Engineer: What surface does this minibinder cover on its target, the sensor histidine kinase NatK-like C-terminal domain-containing protein from Lachnospiraceae?

Target sequence: MTFRAGDMGGLRLNEEETVLLLSNLLDNAIHECVKVVRQGKKAVIHVKLVQEGGKLIFSVRNPVVEKVQATEGTGLSNVKAVADKYGGDFAVSCDAEKFQAVVML

Starting binder sequence: HNALLNEKGELEGLLVRIELDKEIAKNFSLPMDEIVVEDDGTTYEATLDIKPAEIDENGVVEKPIRLRRQ

Modelled complex:
């Protein structure tokens, strides 16, 4: 299946790639937040899908129960592959309280 | 012990806040193919359905995730 960039409001990504990015990032965020809520805490996943400075930004931020290794998991490899395809950037960070993934295209 | 679901079938304690540009929000759809959550031997499919009418004037929507028993 092919998507046209114009269908995404001028974005460089096709719809399939957009779904892949969000699904992979949300899958990770949801699994971590389930751990948080099981401890009796509330959790909010912050998702940002916007254009800034002529670039497309996908951002997902979620709480964690402990610092996690950002380089594990097949889903992040899929995200990096999309970023590399467009010559963009993919960055992750995690501390003891939150995880954040940012894709900038 | 904490129940994972509330009486509405929503993952209690977890909200998703999404910020979208208007152009993206016009055609936004987020299928969550097989995002699976396991709790005490029961497996759930996580779903998040966002309708354009739910997105406010700033491009923001905040809602819970629904869990469906598989």
């Amino acid at each position: 299946m092919t998507f046209r960039a114009g269908d995404m409001g001028g974005l460089r990504l096709n719809e399939e790639e957009t779904v892949l990015l969000l699904s992979n990032l949300l899958d990770n965020a949801i699994h971590e937040c389930v751990k948080v809520v099981r401890q009796g805490k509330k959790a909010v996943i912050h998702v940002k899908l916007v254009q800034e400075g002529g670039k497309l930004i996908f951002s997902v931020r979620n709480p964690v129960v402990e610092k996690v290794q950002a380089t594990e998991g097949t889903g992040l490899s899929n995200v990096k592959a999309v970023a590399d395809k467009y010559g963009g950037d993919f960055a992750v960070s995690c501390d003891a309280e939150k995880f954040q993934a940012v894709v900038m295209l | 012990h904490n129940a994972l679901l509330n009486e509405k079938g929503e993952l209690e304690g977890l909200l998703v806040r999404i910020e979208l540009d208007k152009e993206i929000a016009k055609n936004f759809s987020l299928p969550m193919d097989e995002i699976v959550v396991e709790d005490d031997g029961t497996t759930y499919e996580a779903t998040l359905d966002i309708k354009p009418a739910e997105i406010d004037e700033n491009g923001v929507v905040e809602k819970p995730i629904r869990l469906r028993r598989q």

Analyst: It covers an exposed β-strand and the helix beside it. The binder's first strand pairs with the target's strand through backbone hydrogen bonds from Ala43 to Leu49, while its second strand lies against the helix, near target Asp27, Ile30, His31 and Arg38. All structures and changes in binding here are computed, not measured. Each variant is compared with the parent sequence, the best design up to that point.

Engineer: What does serine in place of binder Asp21 do?

Analyst: It is predicted to be tolerated, with no real change, so the parent sequence stays. Like aspartate, serine in this loop pairs with the backbone of target Leu49, rests on Val50 and hydrogen-bonds to the backbone of Gln51. The negative charge therefore seems dispensable.

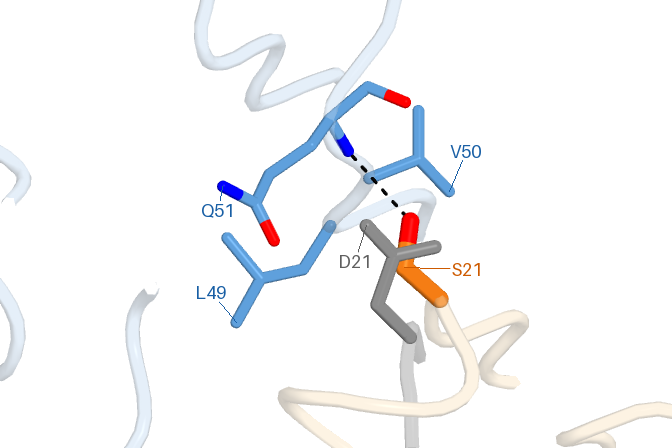
Serine in place of Asp21 beside target Leu49, Val50 and Gln51, with the old side chain gray, the new one orange and target residues blue. Here and below, any dashes link polar atoms that lie close in one sampled model; the text goes by what most predictions agree on, which may be fewer bonds.

Engineer: And glutamate in place of Leu20?

Analyst: That is predicted to weaken binding severely. Leu20, in the binder's first strand, lies against target Leu49, whereas the variant has no reliable docked position. A charged group is probably a poor partner for that hydrocarbon surface.

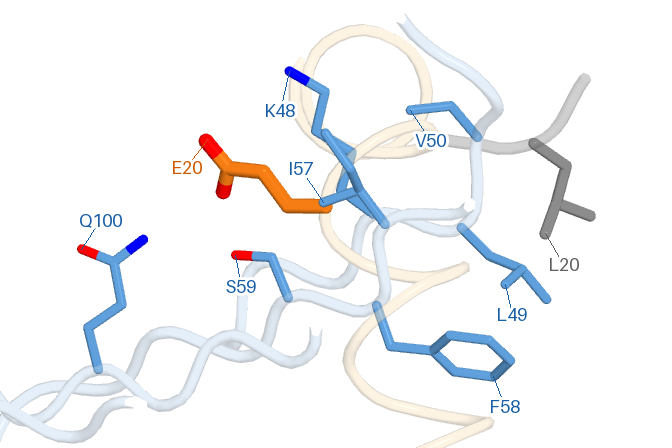
Glutamate in place of Leu20, overlaid on the parent's pose near target Lys48, Leu49 and Val50.

Engineer: How about valine in place of Ile24, in the binder's first helix?

Analyst: It is expected to reduce affinity. Isoleucine touches target Leu11 and Leu49, but the shorter valine reaches only Leu11. The binder also shifts, gaining some contacts but losing the backbone bond from its Gly13 to target Ala43. The extra carbon seems to help seat it.

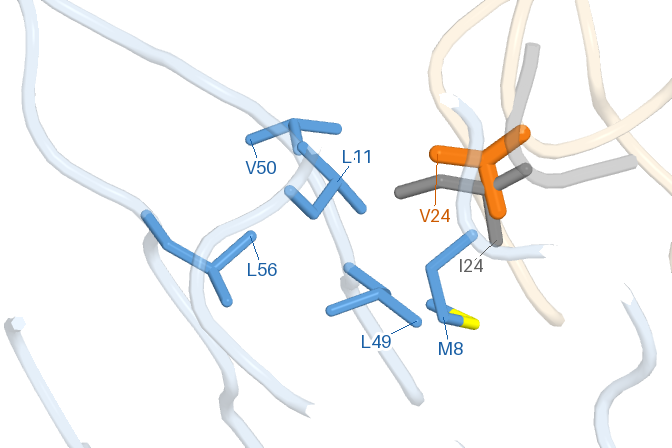
Valine in place of Ile24, with target residues including Leu11, Leu49 and Val50.

Engineer: What happens with serine in place of Gly13?

Analyst: The variant scores far below the parent sequence. Gly13 sits in the loop entering the binder's first strand and bonds to the backbone of target Ala43; with serine, the binding geometry is uncertain. The loop may need glycine's unusual backbone angles, or lack room for a side chain.

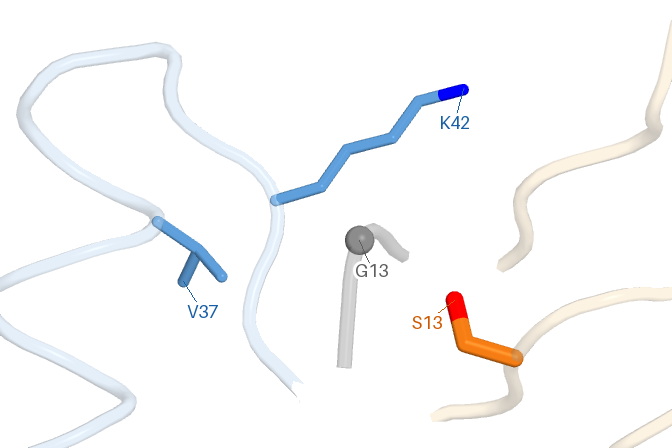
Serine in place of Gly13, overlaid on the parent's pose beside target Val37 and Lys42.

Engineer: Back at Asp21, what about glutamate in its place?

Analyst: This mutation is predicted to be highly damaging. Aspartate's contacts with target Leu49, Val50 and Gln51 give way to a complex that cannot be modelled with confidence. The charge is unchanged and serine is tolerated, so the added length is the likely problem.

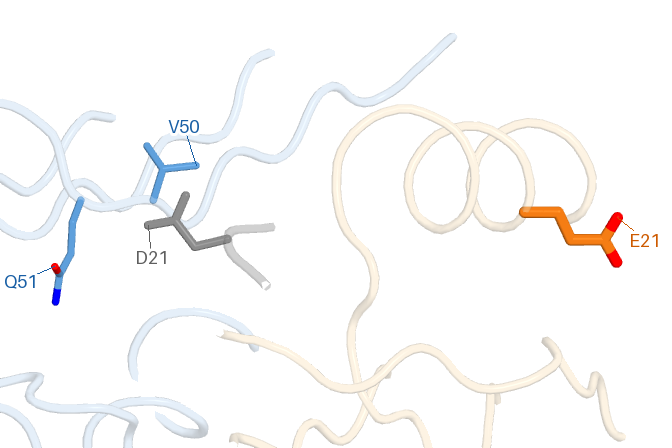
Glutamate in place of Asp21, overlaid on the parent's pose beside target Val50 and Gln51.

Engineer: What does glutamine in place of Ile18 give?

Analyst: It is predicted to diminish binding sharply. Ile18 presses on target Val47 from the middle of the binder's paired strand, and with glutamine no dependable arrangement emerges. A polar amide probably cannot replace that hydrophobic contact.

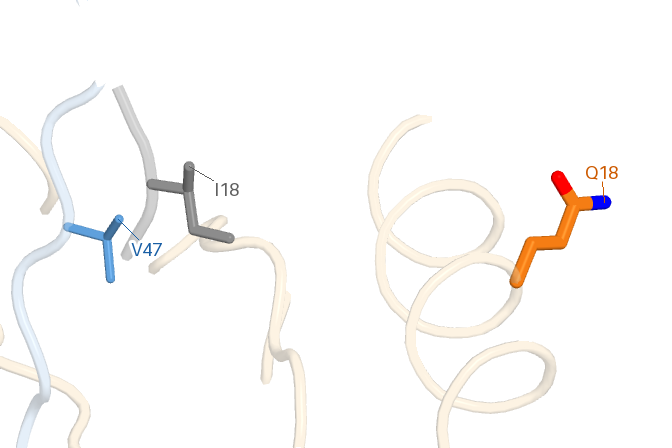
Glutamine in place of Ile18, overlaid on the parent's pose beside target Val47.

Engineer: And asparagine in place of Leu14?

Analyst: A large reduction in affinity is expected. From the start of the binder's first strand, Leu14 fits against target Cys33, Ala43 and Ile45, where helix meets strand. The variant has no clear docking, plausibly because this nonpolar pocket offers asparagine little to replace its hydrogen bonds with water.

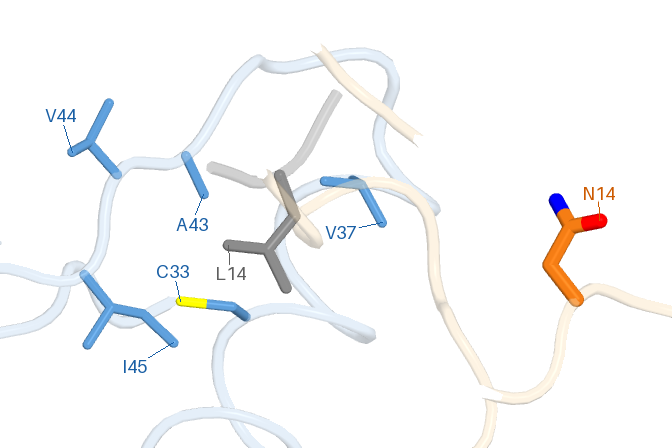
Asparagine in place of Leu14, overlaid on the parent's pose near target Cys33, Ala43 and Ile45.

Engineer: What about tyrosine in place of Leu14?

Analyst: It too scores far below the parent sequence. No trustworthy fit replaces leucine's contacts with target Cys33, Ala43 and Ile45. Taken with asparagine, this suggests a pocket that selects for both nonpolar character and size, and tyrosine brings a bulky ring and a hydroxyl.

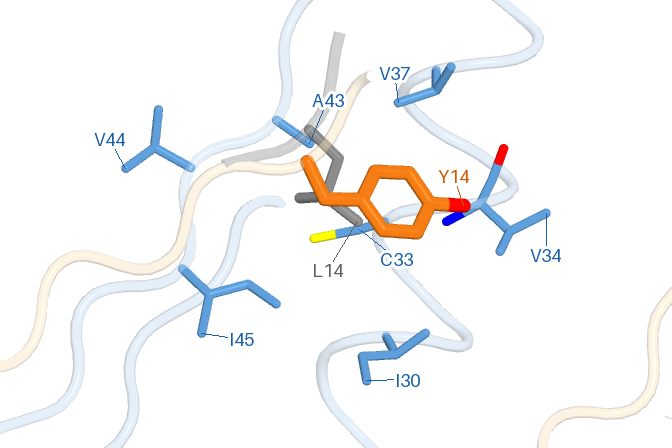
Tyrosine in place of Leu14, with target residues including Cys33, Ala43 and Ile45.

Engineer: How does leucine in place of Asp21 fare?

Analyst: It is predicted to weaken binding greatly. Leucine cannot form a side-chain hydrogen bond, and where aspartate sits against target Val50 and Gln51, the variant's placement is unresolved. Serine, glutamate and leucine together suggest that this position needs to be both short and polar.

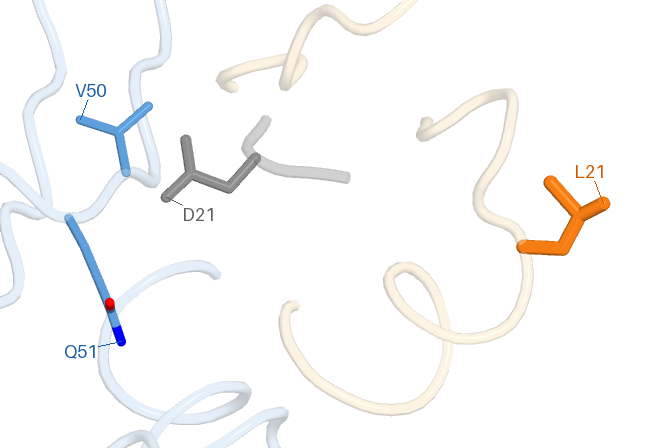
Leucine in place of Asp21, overlaid on the parent's pose beside target Val50 and Gln51.

Engineer: And lysine in place of Arg17, in the binder's first strand?

Analyst: That is predicted to diminish binding. Lysine keeps arginine's backbone bonds to target Ile45 and Val47 and adds a contact with His46. But the binder moves: its Gly13 loses the bond to target Ala43, and its Leu14 slides from Ala43 and Ile45 toward Ile30. Those losses may contribute, though why lysine prompts them is unclear.

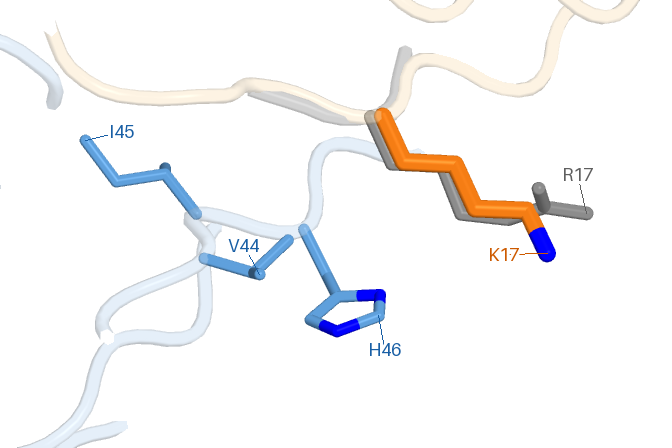
Lysine in place of Arg17, beside target Val44, Ile45 and His46.

Engineer: In the binder's second strand, what does glutamate in place of Asp39 do?

Analyst: It scores about level with the parent sequence and is not adopted. Aspartate forms a salt bridge with target Arg38. Glutamate instead hydrogen-bonds to His31, lies along Val34 and Lys35, and reaches Arg38 through a backbone bond. Binder Gly13 and Leu14 shift much as in the lysine variant, so the new helix contacts may be making up for those losses.

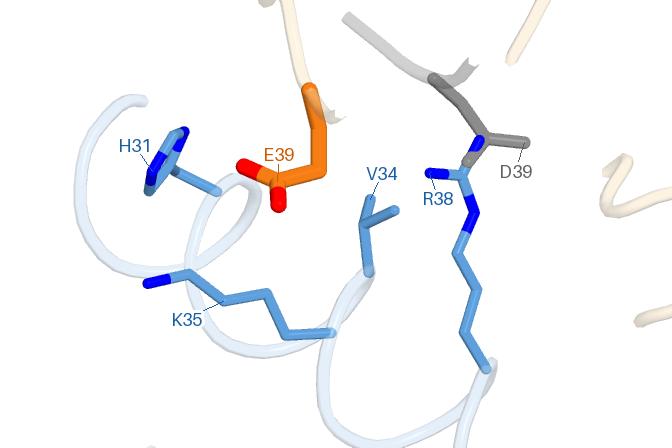
Glutamate in place of Asp39, with the old binder overlaid on the new pose near target His31, Val34, Lys35 and Arg38.

Engineer: What about serine in place of Glu7?

Analyst: It is expected to enhance affinity, and this variant becomes the parent sequence. Neither side chain touches the target consistently from this binder loop. Elsewhere, binder Ile24 gains contact with target Val50, binder Leu11 leaves target Val37, and binder Asp39 packs less against target Arg38. The contacts do not explain the gain, which may be an indirect effect of the loop.

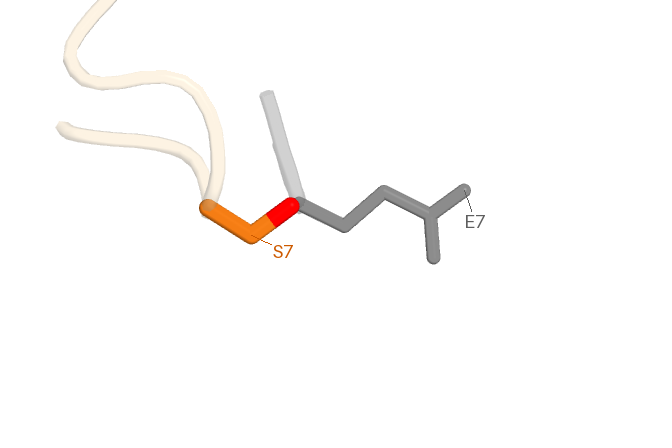
Serine in place of Glu7, with no target residue close enough to be drawn.

Engineer: With Ser7 carried forward, how does methionine in place of Ile18 do?

Analyst: It is predicted to be very damaging. The binder docks differently, with methionine against Ser23, Leu26 and Asp27 of the target's helix instead of Val47 on its strand. Hydrophobicity alone seems insufficient here, and isoleucine's branched, strand-favoring shape may matter too.

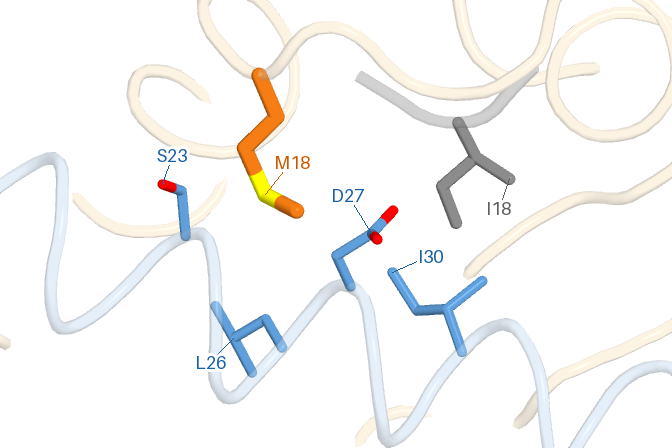
Methionine in place of Ile18, with the old binder overlaid on the new pose near target Ser23, Leu26, Asp27 and Ile30.

Engineer: And arginine in place of Asp33, in the binder's second strand?

Analyst: This is predicted to strengthen binding, so Arg33 joins Ser7 in the parent sequence. Aspartate only grazes target Ser23, whereas arginine rests against it, hydrogen-bonds to it and forms a salt bridge with Asp27. A long, positive side chain plausibly suits this polar, acidic stretch of helix. Nearby contacts also rearrange: binder Ile35 leaves target Leu26 and Asp27, while binder Val37 meets target His31.

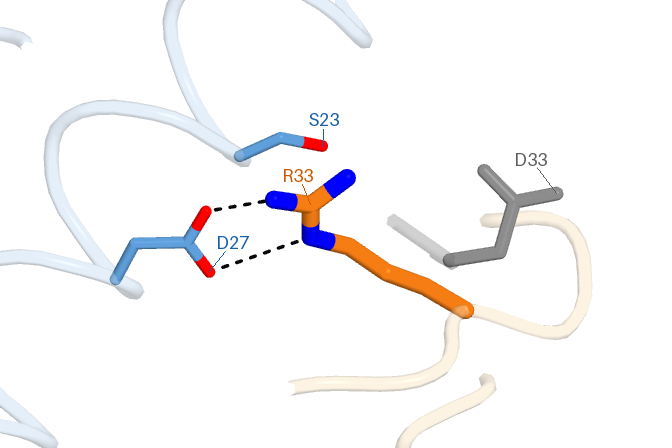
Arginine in place of Asp33, beside target Ser23 and Asp27.

Engineer: Further along that strand, what does aspartate in place of Glu38 do?

Analyst: It is predicted to be tolerated without a clear gain, and the parent sequence stands. Glutamate hardly reaches target His31, while aspartate forms a salt bridge with target Arg38. However, binder Arg33 loses its hydrogen bond to target Ser23, and binder Glu34 comes near the like-charged target Asp27. These changes may cancel out.

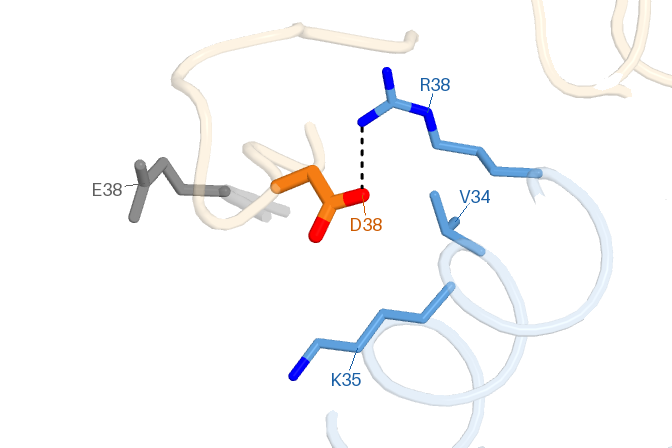
Aspartate in place of Glu38, near target Val34, Lys35 and Arg38.

Engineer: What about threonine in place of Ile18?

Analyst: It is expected to reduce affinity substantially. Threonine still touches target Val47, but binder Leu14, Leu15 and Arg33 lose interactions with target Ile30, Val44 and Ser23, respectively. Threonine is branched like isoleucine but smaller and polar. Alongside glutamine and methionine, it suggests that the site needs branching and nonpolar bulk together.

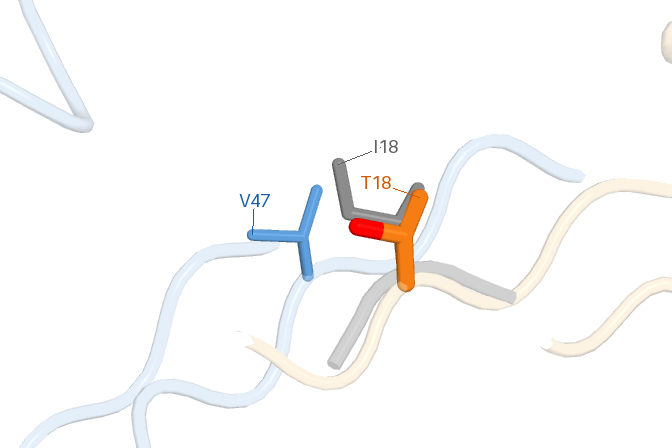
Threonine in place of Ile18, beside target Val47.

Engineer: And glycine in place of Asp39?

Analyst: The variant scores below the parent sequence. In this parent, aspartate lies on target Lys35 and holds Arg38 by a salt bridge and a backbone bond; glycine only brushes Arg38. Binder Phe28 also leaves target Leu22 and Leu49. Since glutamate was tolerated earlier without the salt bridge, what seems to count is a side chain that engages the helix, and glycine may also loosen the strand.

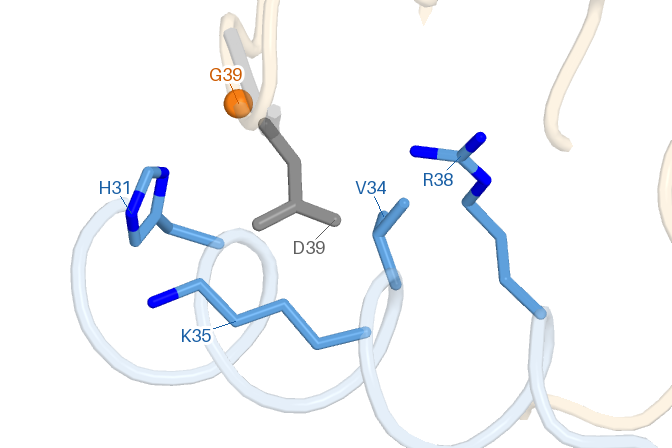
Glycine in place of Asp39, near target His31, Val34, Lys35 and Arg38.

Engineer: What does asparagine in place of Asp40 change?

Analyst: Predicted binding is essentially unchanged, and the mutation is not kept. Both side chains only skim target Arg38 from a binder loop, so the charge here appears to contribute little.

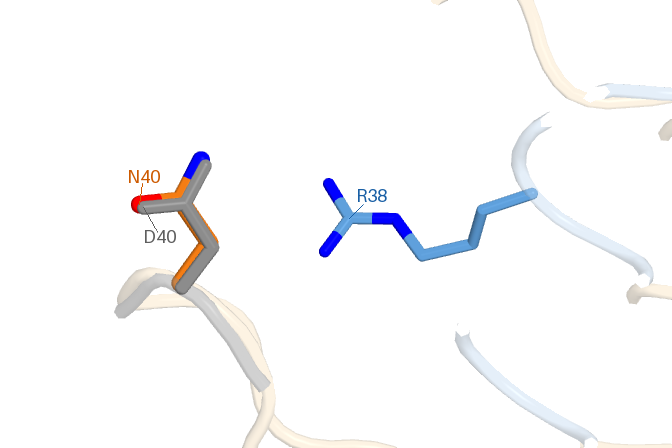
Asparagine in place of Asp40, near target Arg38.

Engineer: How about glutamine in place of Arg17?

Analyst: It scores about the same as the parent sequence, which is retained. Glutamine preserves the backbone bonds to target Ile45 and Val47 and adds a hydrogen bond to His46. A positive charge seems unnecessary, and lysine's poorer result may have more to do with its accompanying shift.

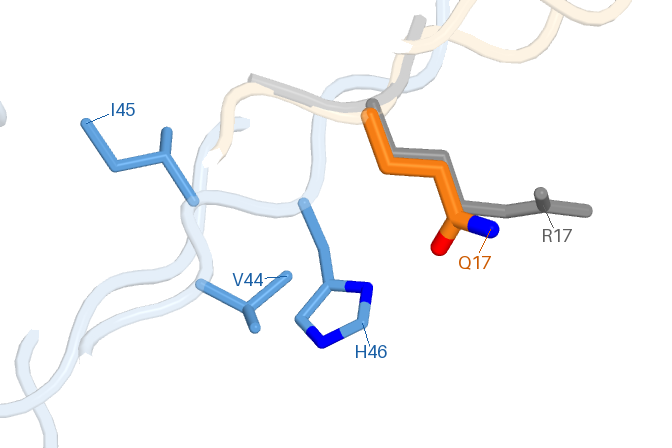
Glutamine in place of Arg17, beside target Val44, Ile45 and His46.

Engineer: Which design is best overall?

Analyst: The one with serine in place of Glu7 and arginine in place of Asp33. It scores far above the starting design, and its interface is predicted with confidence.

Final binder sequence: HNALLNSKGELEGLLVRIELDKEIAKNFSLPMREIVVEDDGTTYEATLDIKPAEIDENGVVEKPIRLRRQ

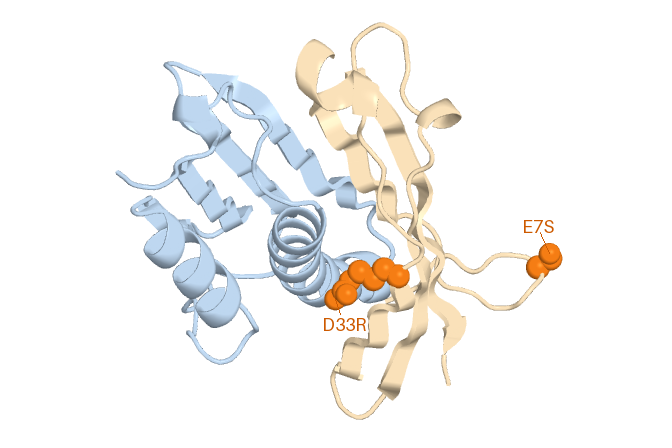
The final complex, with the target pale blue, the binder pale orange and the side chains that differ from the start as orange spheres.

Engineer: So what does this target want from a binder?

Analyst: The predictions favor a strand paired with target Ala43 through Leu49, backed by closely fitting nonpolar side chains. Binder Leu14 fills the pocket at target Cys33, Ala43 and Ile45, binder Ile18 covers target Val47, and binder Leu20 and Ile24 cover target Leu49. At the strand's ends, they favor glycine at binder position 13 and a short polar residue, aspartate or serine, at 21. Position 17 accepts arginine or glutamine.

Along the target's helix, they favor arginine at binder position 33, facing target Ser23 and Asp27, and aspartate or glutamate at 39, near target Lys35 and Arg38. Away from the interface, serine is preferred to glutamate at binder position 7, for reasons the contacts leave open.

They disfavor polar residues at binder positions 14, 18 and 20, glutamate or leucine at 21, lysine at 17 and glycine at 39. Even nonpolar substitutes call for care, since methionine at 18 and valine at 24 are both predicted to weaken binding.